# Nanobody changes against a Paracoccaceae chemotaxis histidine kinase

The starting design was a nanobody (VHH) whose three CDR loops rested on a helical surface of a chemotaxis protein histidine kinase from Paracoccaceae. The target sequence may represent just one domain. All structures and effects on binding came from computation, not experiment.

Target: MMDWDRIEELRSEVGQEDFLEVVELFLAEVDEVVERLTANANPENYEAEFHFLKGSALNLGLAEFARACSEAEKLAASGKAETICVADPILIYADSKSALLGFLETGAAA

Starting design: QVQLVESGGGLVQAGGSLRLSCAASERIPDTYPMGWFRQAPGKEREFVAAISLFGRRTDYADSVKGRFTISRDNNKNTISLQMNSLKPEDTAVYYCAASRRVFYGIRPEDYDHWGQGTQVTVSS

Modelled complex:
Amino acid sequence: MMDWDRIEELRSEVGQEDFLEVVELFLAEVDEVVERLTANANPENYEAEFHFLKGSALNLGLAEFARACSEAEKLAASGKAETICVADPILIYADSKSALLGFLETGAAA
Amino acid sequence: QVQLVESGGGLVQAGGSLRLSCAASERIPDTYPMGWFRQAPGKEREFVAAISLFGRRTDYADSVKGRFTISRDNNKNTISLQMNSLKPEDTAVYYCAASRRVFYGIRPEDYDHWGQGTQVTVSS
């Protein structure tokens, strides 16, 4: 689920000319972490990684992804990192990224 | 390798003003957050203000909102914190911080680079 009001707020904050660049920078940073989780997951890093992913997701309006990352961060912080199934947030991210990119193609002038 | 250097601290009477500056040793792109934290003796470092996203986004702690203003200069190597209507509760060491990611937060662990700090003392 997407927070479309947040995406429009981000557009207003940065201005139309910079909006796509900012979105692309956020996505590149999230992609790097998601690729690392996919290829070389290390539960010792989960609290920090899911904290970062949660914050980036909130900035991009990726509400469902942010919720999944928040749940993972909490589990890692409570010493339960080995119980986290990283495939779930990774799948949610893929769907959220596709929705965001589709929105940008149809609705954004910048 | 980025070094941050704060200046402008000092002693001021309650109700007064100070302007802090932070110079970075190399250019940090405008998209990445820079900000201010502060730490009173015996307390944890707490968020004060940040500026990010080409200078278009500013964030303030509730305790300073309306009194403090963060800004970034034209060459983007320096940020400033204008502190007005100072209170004794604002007494602390103020630290400049910077991140290497567009992601920002209000926790110290969200920032990668830190200055040495500058003392601000507000007398009643």
């Amino acid at each position: 689920m997407m927070d479309w009001d947040r995406i429009e707020e981000l557009r207003s904050e940065v201005g139309q000319e910079d909006f796509l660049e900012v979105v692309e920078l956020f996505l590149a940073e999230v992609d790097e972490v998601v690729e690392r989780l996919t290829a070389n997951a290390n539960p010792e890093n989960y609290e920090a990684e899911f904290h970062f992913l949660k914050g980036s997701a909130l900035n991009l309006g990726l509400a469902e992804f942010a919720r999944a990352c928040s749940e993972a961060e909490k589990l890692a912080a409570s010493g339960k990192a080995e119980t986290i199934c990283v495939a779930d947030p990774i799948l949610i991210y893929a769907d959220s990224k596709s929705a965001l990119l589709g929105f940008l193609e149809t609705g954004a002038a910048a | 390798q980025v070094q941050l250097v704060e200046s402008g601290g000092g002693l001021v009477q309650a109700g007064g003003s100070l302007r802090l500056s932070c110079a970075a040793s190399e250019r940090i792109p405008d998209t990445y957050p820079m900000g201010w934290f502060r730490q009173a003796p015996g307390k944890e470092r707490e968020f004060v203000a940040a500026i990010s996203l080409f200078g278009r986004r500013t964030d303030y702690a509730d305790s300073v909102k309306g009194r403090f203003t963060i800004s970034r200069d034209n060459n983007k190597n320096t940020i400033s914190l204008q502190m007005n209507s100072l209170k004794p509760e604002d007494t602390a060491v103020y630290y400049c911080a910077a991140s290497r990611r567009v992601f920002y937060g209000i926790r110290p662990e969200d920032y990668d680079h830190w200055g040495q700090g500058t003392q601000v003392t507000v007398s009643s």

Numbering is sequential along each chain and follows no antibody scheme. In CDR1, Thr31 lay against target Leu25. In CDR2, Leu53, Phe54 and Arg56 covered target Val14, Asp18 and Val22, while Arg57 formed a salt bridge with target Glu13. In CDR3, Arg101, Val102 and Phe103 spanned target Leu25, Phe26, Glu29, Phe52 and Gly55. Further along that loop, Tyr104 met target Asn59, and Arg107 and Asp110 hydrogen-bonded to target His51.

Each mutant was built on, and compared with, the best design so far, called the incumbent. Changes always refer to the nanobody.

## p.Phe103Arg

The predicted effect of p.Phe103Arg was negative. The CDR3 phenylalanine had rested against target Phe52 and Gly55, and with arginine the complex could not be modelled reliably. A glycine leaves a helix surface open to a flat ring, and a flexible, charged side chain was probably a poor substitute.

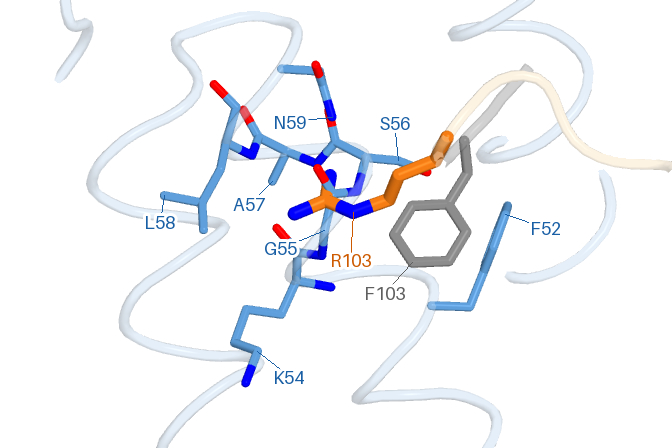
The p.Phe103Arg mutant laid onto the earlier pose near target Phe52, Gly55 and Ser56, with the old side chain gray, the new one orange and target residues blue. Each close-up shows one of several predicted models, with close polar atoms joined by dashes; some don't hold up in repeat predictions, and the text doesn't count them.

## p.Phe103Leu

Predicted binding was reduced by p.Phe103Leu. Leucine kept the position hydrophobic, yet no dependable binding arrangement emerged. This suggested that the patch at target Phe52 and Gly55 needed the size or flatness of the ring as well.

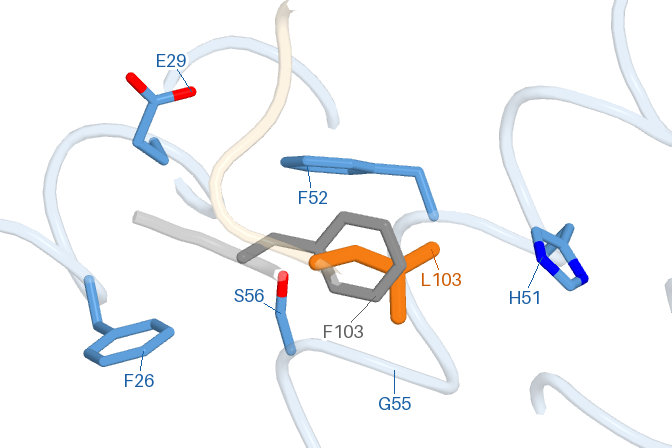
Close-up of p.Phe103Leu with target Phe26, Phe52 and Gly55.

## p.Tyr32His

The CDR1 change p.Tyr32His was expected to enhance affinity, and this mutant became the incumbent. Both side chains only grazed target Glu29, and the salt bridge from nanobody Arg107 to target Glu73 was lost, so the contacts did not explain the gain. Histidine is smaller than tyrosine and can also donate a hydrogen bond, which may have suited this acidic neighbor.

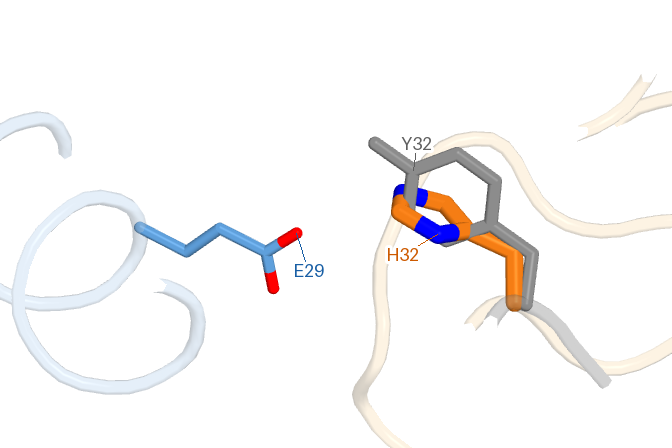
Close-up of p.Tyr32His beside target Glu29.

## p.His32Tyr + p.Arg57Ser

The pair p.His32Tyr + p.Arg57Ser was predicted to be strongly deleterious, and it gave no trustworthy pose. It restored the original tyrosine and removed the CDR2 arginine that paired with target Glu13. Serine is too short and lacks the charge to replace that bridge, a loss that plausibly outweighed any relief of repulsion from nearby target Arg6. The reversion may also have contributed.

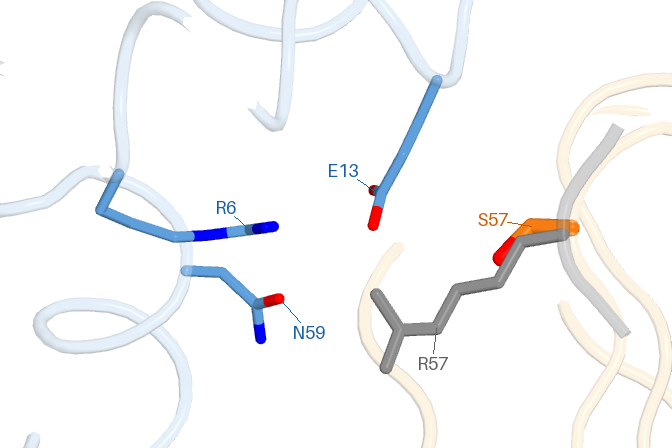
The p.Arg57Ser change laid onto the earlier pose, with target Arg6, Glu13 and Asn59.

## p.Arg57Phe + p.Tyr104Phe

Predicted binding was greatly reduced with p.Arg57Phe + p.Tyr104Phe, and the nanobody's placement became uncertain. Phenylalanine at 57 offered no charge to target Glu13, while at 104 it removed the hydroxyl from a residue now in only marginal contact with target Asn59. The missing salt bridge seemed the likelier cause, though the changes were not separated.

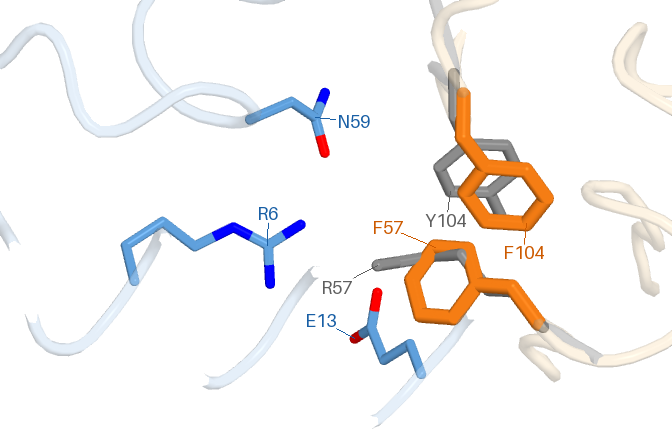
The p.Arg57Phe + p.Tyr104Phe mutant laid onto the earlier pose, with target Arg6, Glu13 and Asn59.

## p.Phe103Leu with His32

On the His32 background, p.Phe103Leu had a large negative predicted effect. Without the ring against target Phe52 and Gly55, the model again failed to settle on a pose. The CDR1 change evidently did not compensate.

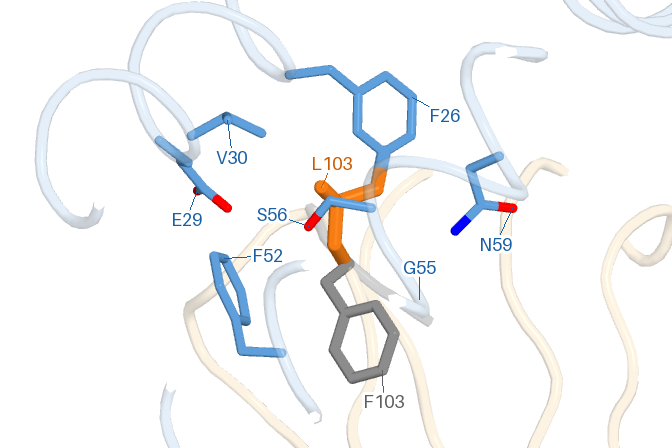
Close-up of p.Phe103Leu with target Phe52, Gly55 and Asn59.

## p.Phe54His

In CDR2, p.Phe54His was predicted to be neutral, and the incumbent stayed. Phenylalanine had contacted target Asp18 and Val22. Histidine kept Asp18, gave up Val22 and hydrogen-bonded to target Glu21, while nanobody Val102 lost its packing against target Glu29. The polar gain appeared to balance the lost packing.

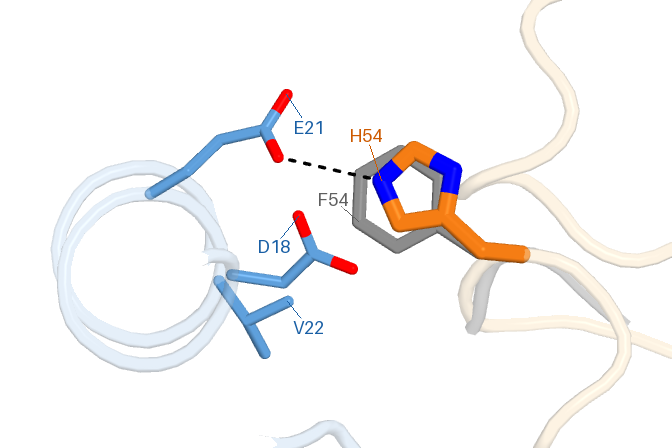
Close-up of p.Phe54His with target Asp18, Glu21 and Val22.

## p.Tyr104Gln

The predicted effect of p.Tyr104Gln in CDR3 was strongly positive, making this mutant the incumbent, with His32 retained. Tyrosine had only brushed target Asn59, and glutamine made no persistent target contact. However, nanobody Arg57 now lay against target Glu13 and gained a hydrogen bond to Asn59. The benefit was probably indirect, with removal of the bulky ring letting the arginine settle between these partners.

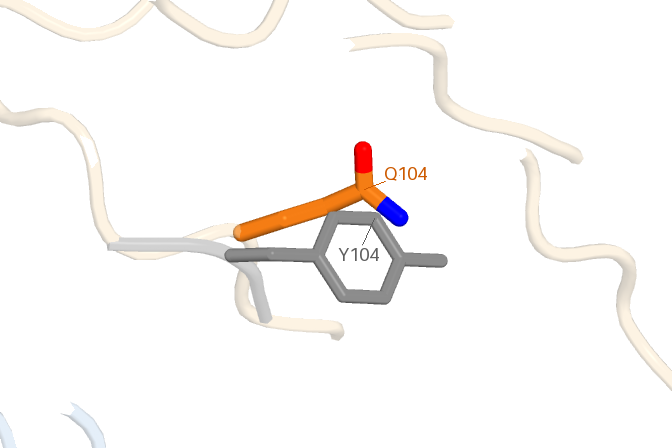
Close-up of p.Tyr104Gln, with no target residue near enough to be drawn.

## p.Arg57Lys + p.Arg107Tyr

Together, p.Arg57Lys + p.Arg107Tyr were expected to reduce affinity. Lys57 kept the positive charge but lost the contacts with target Glu13 and Asn59, and it sat near the like charge of target Arg6. In CDR3, Tyr107 still touched target His51 but lacked the arginine's hydrogen bond. Either loss could have mattered, and both pointed to the value of arginine's reach and multiple hydrogen-bond donors.

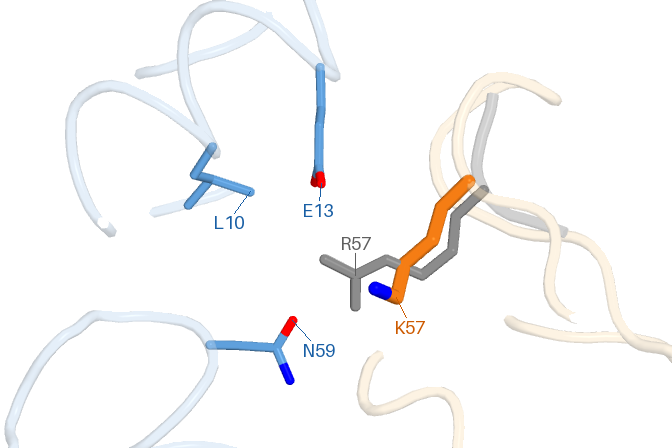
Close-up of p.Arg57Lys with target Leu10, Glu13 and Asn59.

## p.Phe103Leu with His32 and Gln104

With Gln104 in place, p.Phe103Leu was predicted to be highly deleterious. No reliable pose was found, as on both earlier backgrounds. The additional contacts made by Arg57 apparently could not replace the ring lying over target Phe52 and Gly55.

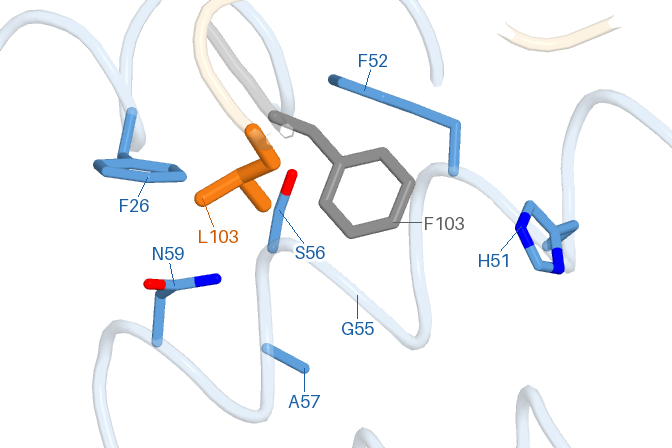
The p.Phe103Leu mutant laid onto the earlier pose, with target Phe26, Phe52 and Gly55.

## p.Arg101Lys

Predicted binding was sharply reduced by p.Arg101Lys. In the incumbent, this CDR3 arginine bridged to target Glu49 and leaned on target Phe52, despite the nearby positive charge of target Arg36. Lysine left the docking unresolved. Charge alone therefore seemed insufficient, perhaps because arginine's flat guanidinium group can engage a carboxylate and an aromatic ring at once.

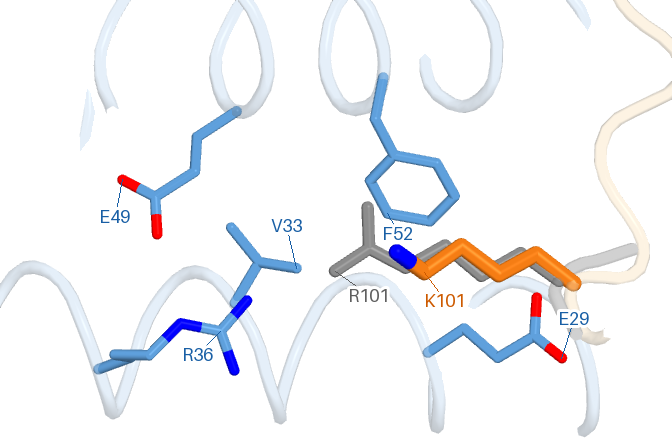
Close-up of p.Arg101Lys with target Arg36, Glu49 and Phe52.

## p.Leu53Gln

For p.Leu53Gln, the predicted effect was strongly negative. The CDR2 leucine had nestled against target Val14 and Val22, and the mutant could not be placed with confidence. Those valines offer no side-chain hydrogen bonds, so burying a polar amide there was probably costly.

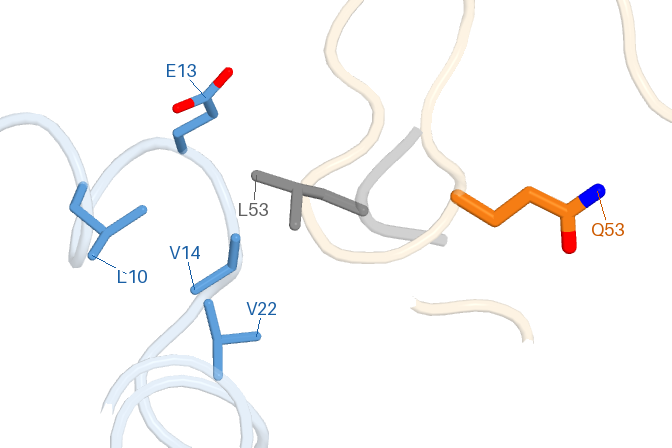
The p.Leu53Gln mutant laid onto the earlier pose, with target Val14 and Val22.

## p.Phe54Val

The change p.Phe54Val was expected to reduce affinity greatly, and it yielded no credible pose. Short, branched valine probably could not span target Asp18 and Val22 as phenylalanine had. Unlike histidine, it also had no hydrogen bond to offer target Glu21 in exchange.

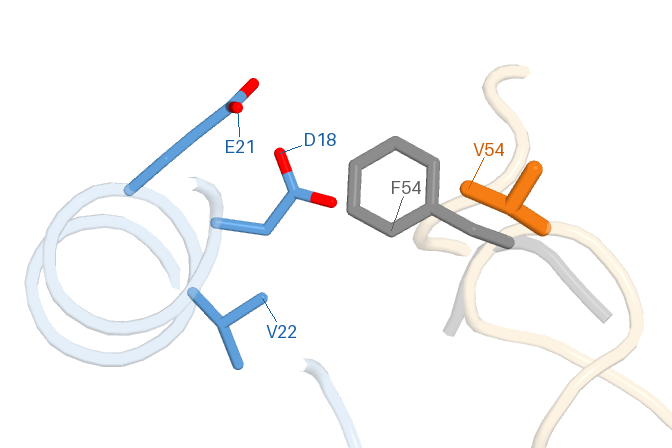
The p.Phe54Val mutant laid onto the earlier pose, with target Asp18, Glu21 and Val22.

## p.Thr31Ser

Predicted binding was essentially unchanged by p.Thr31Ser, which was not kept. Losing a methyl group loosened the CDR1 contact with target Leu25, while nanobody Phe54 gained contact with target Glu21. Either the methyl contributed little or the two shifts offset each other.

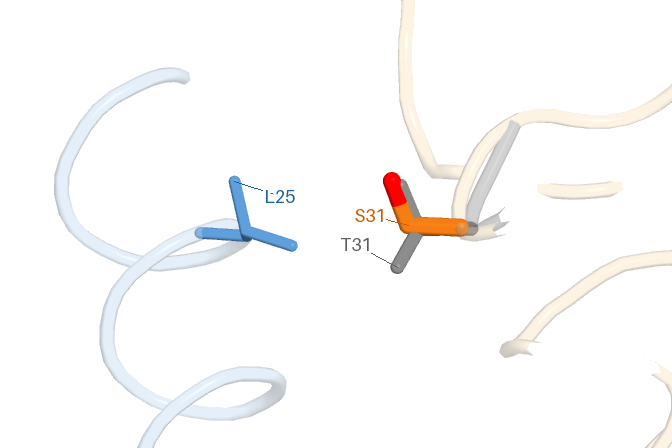
Close-up of p.Thr31Ser beside target Leu25.

## p.Phe54Arg + p.Val102Met

The combination p.Phe54Arg + p.Val102Met was predicted to be deleterious. Arg54 left target Val22 and formed salt bridges with target Asp18 and Glu21. Met102 kept valine's contacts with target Leu25, Phe26 and Glu29 and also reached Val22. Meanwhile, nanobody Arg56 lost its hydrogen bond to the target Val14 backbone and its salt bridge with Asp18. The two arginines may have competed for that aspartate, although methionine's part could not be ruled out.

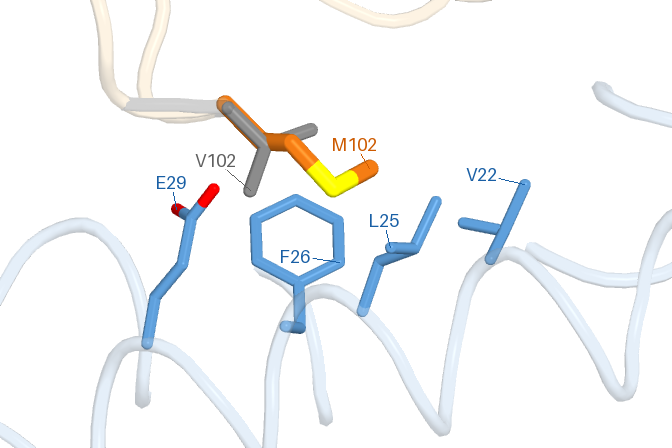
Close-up of p.Val102Met with target Val22, Leu25, Phe26 and Glu29.

## p.Arg57Leu + p.Phe103Gly

A large negative effect was predicted for p.Arg57Leu + p.Phe103Gly, and the pose shifted. Leu57 touched target Gly55 instead of Glu13 and Asn59, while Gly103 traded the ring contacts for a backbone hydrogen bond to target Glu29. Nanobody Leu53 moved from target Val14 to Asn59, and Thr31 and His32 lost their holds on target Leu25 and Glu29. Removing two likely anchors seemed to let the nanobody slide into a poorer fit.

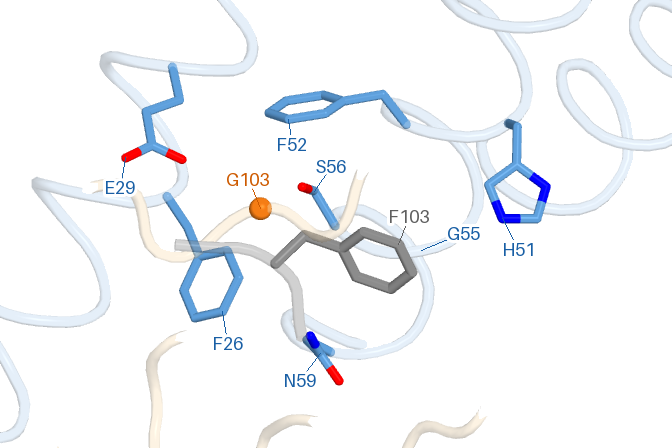
Close-up of p.Phe103Gly with target Glu29, Phe52 and Gly55.

## p.Phe54His + p.Ile106Thr

Predicted binding was improved by p.Phe54His + p.Ile106Thr, and both changes were kept. His54 again exchanged contact with target Val22 for a hydrogen bond to target Glu21 while staying against Asp18. Neither isoleucine nor threonine at CDR3 position 106 held a lasting target contact, so any effect there was presumably indirect. His54 alone had been neutral before Gln104 was introduced, and Thr106 was never tried alone, so neither could be given the credit.

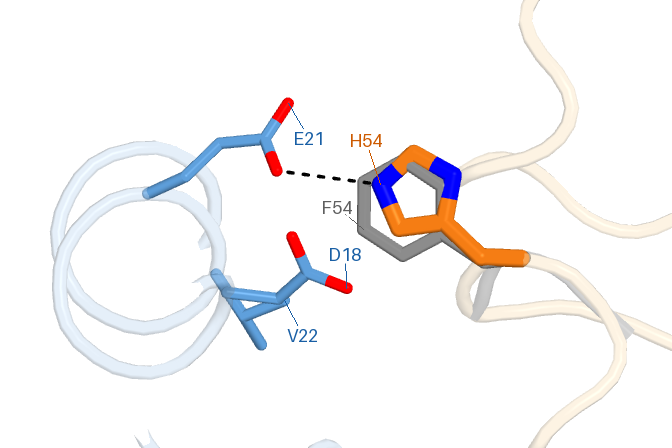
Close-up of p.Phe54His with target Asp18, Glu21 and Val22.

## Final design

The best design carried p.Tyr32His + p.Phe54His + p.Tyr104Gln + p.Ile106Thr. Its predicted binding was far better than that of the start, and its interface was modelled with moderate confidence. In that model, nanobody His32 hydrogen-bonded to target Glu29, and Arg107 again bridged to target Glu73.

Final design: QVQLVESGGGLVQAGGSLRLSCAASERIPDTHPMGWFRQAPGKEREFVAAISLHGRRTDYADSVKGRFTISRDNNKNTISLQMNSLKPEDTAVYYCAASRRVFQGTRPEDYDHWGQGTQVTVSS

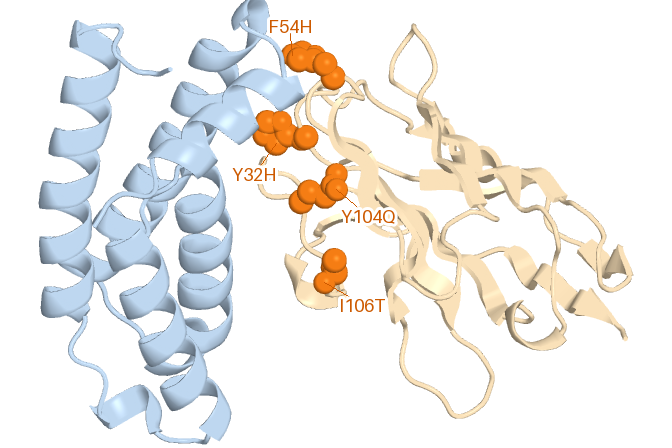
The whole final complex, with the target pale blue, the nanobody pale orange and side chains differing from the start as orange spheres.

## What the predictions favored

The clearest preferences were for nanobody Phe103 over target Phe52 and Gly55, hydrophobic Leu53 against target Val14 and Val22, and Arg101 reaching target Glu49 and Phe52. Arginine also appeared to suit position 57, between target Glu13 and Asn59, and position 107, beside target His51, though both were only replaced alongside other changes. Position 54 accepted a ring, either phenylalanine or histidine, and position 31 tolerated serine. Histidine at 32 and glutamine at 104 were each preferred to tyrosine.

The predictions argued against leucine or arginine at 103, a polar amide at 53, a short side chain at 54, and treating lysine as equivalent to arginine. Extra salt bridges were no guarantee of a predicted gain when neighboring contacts were lost.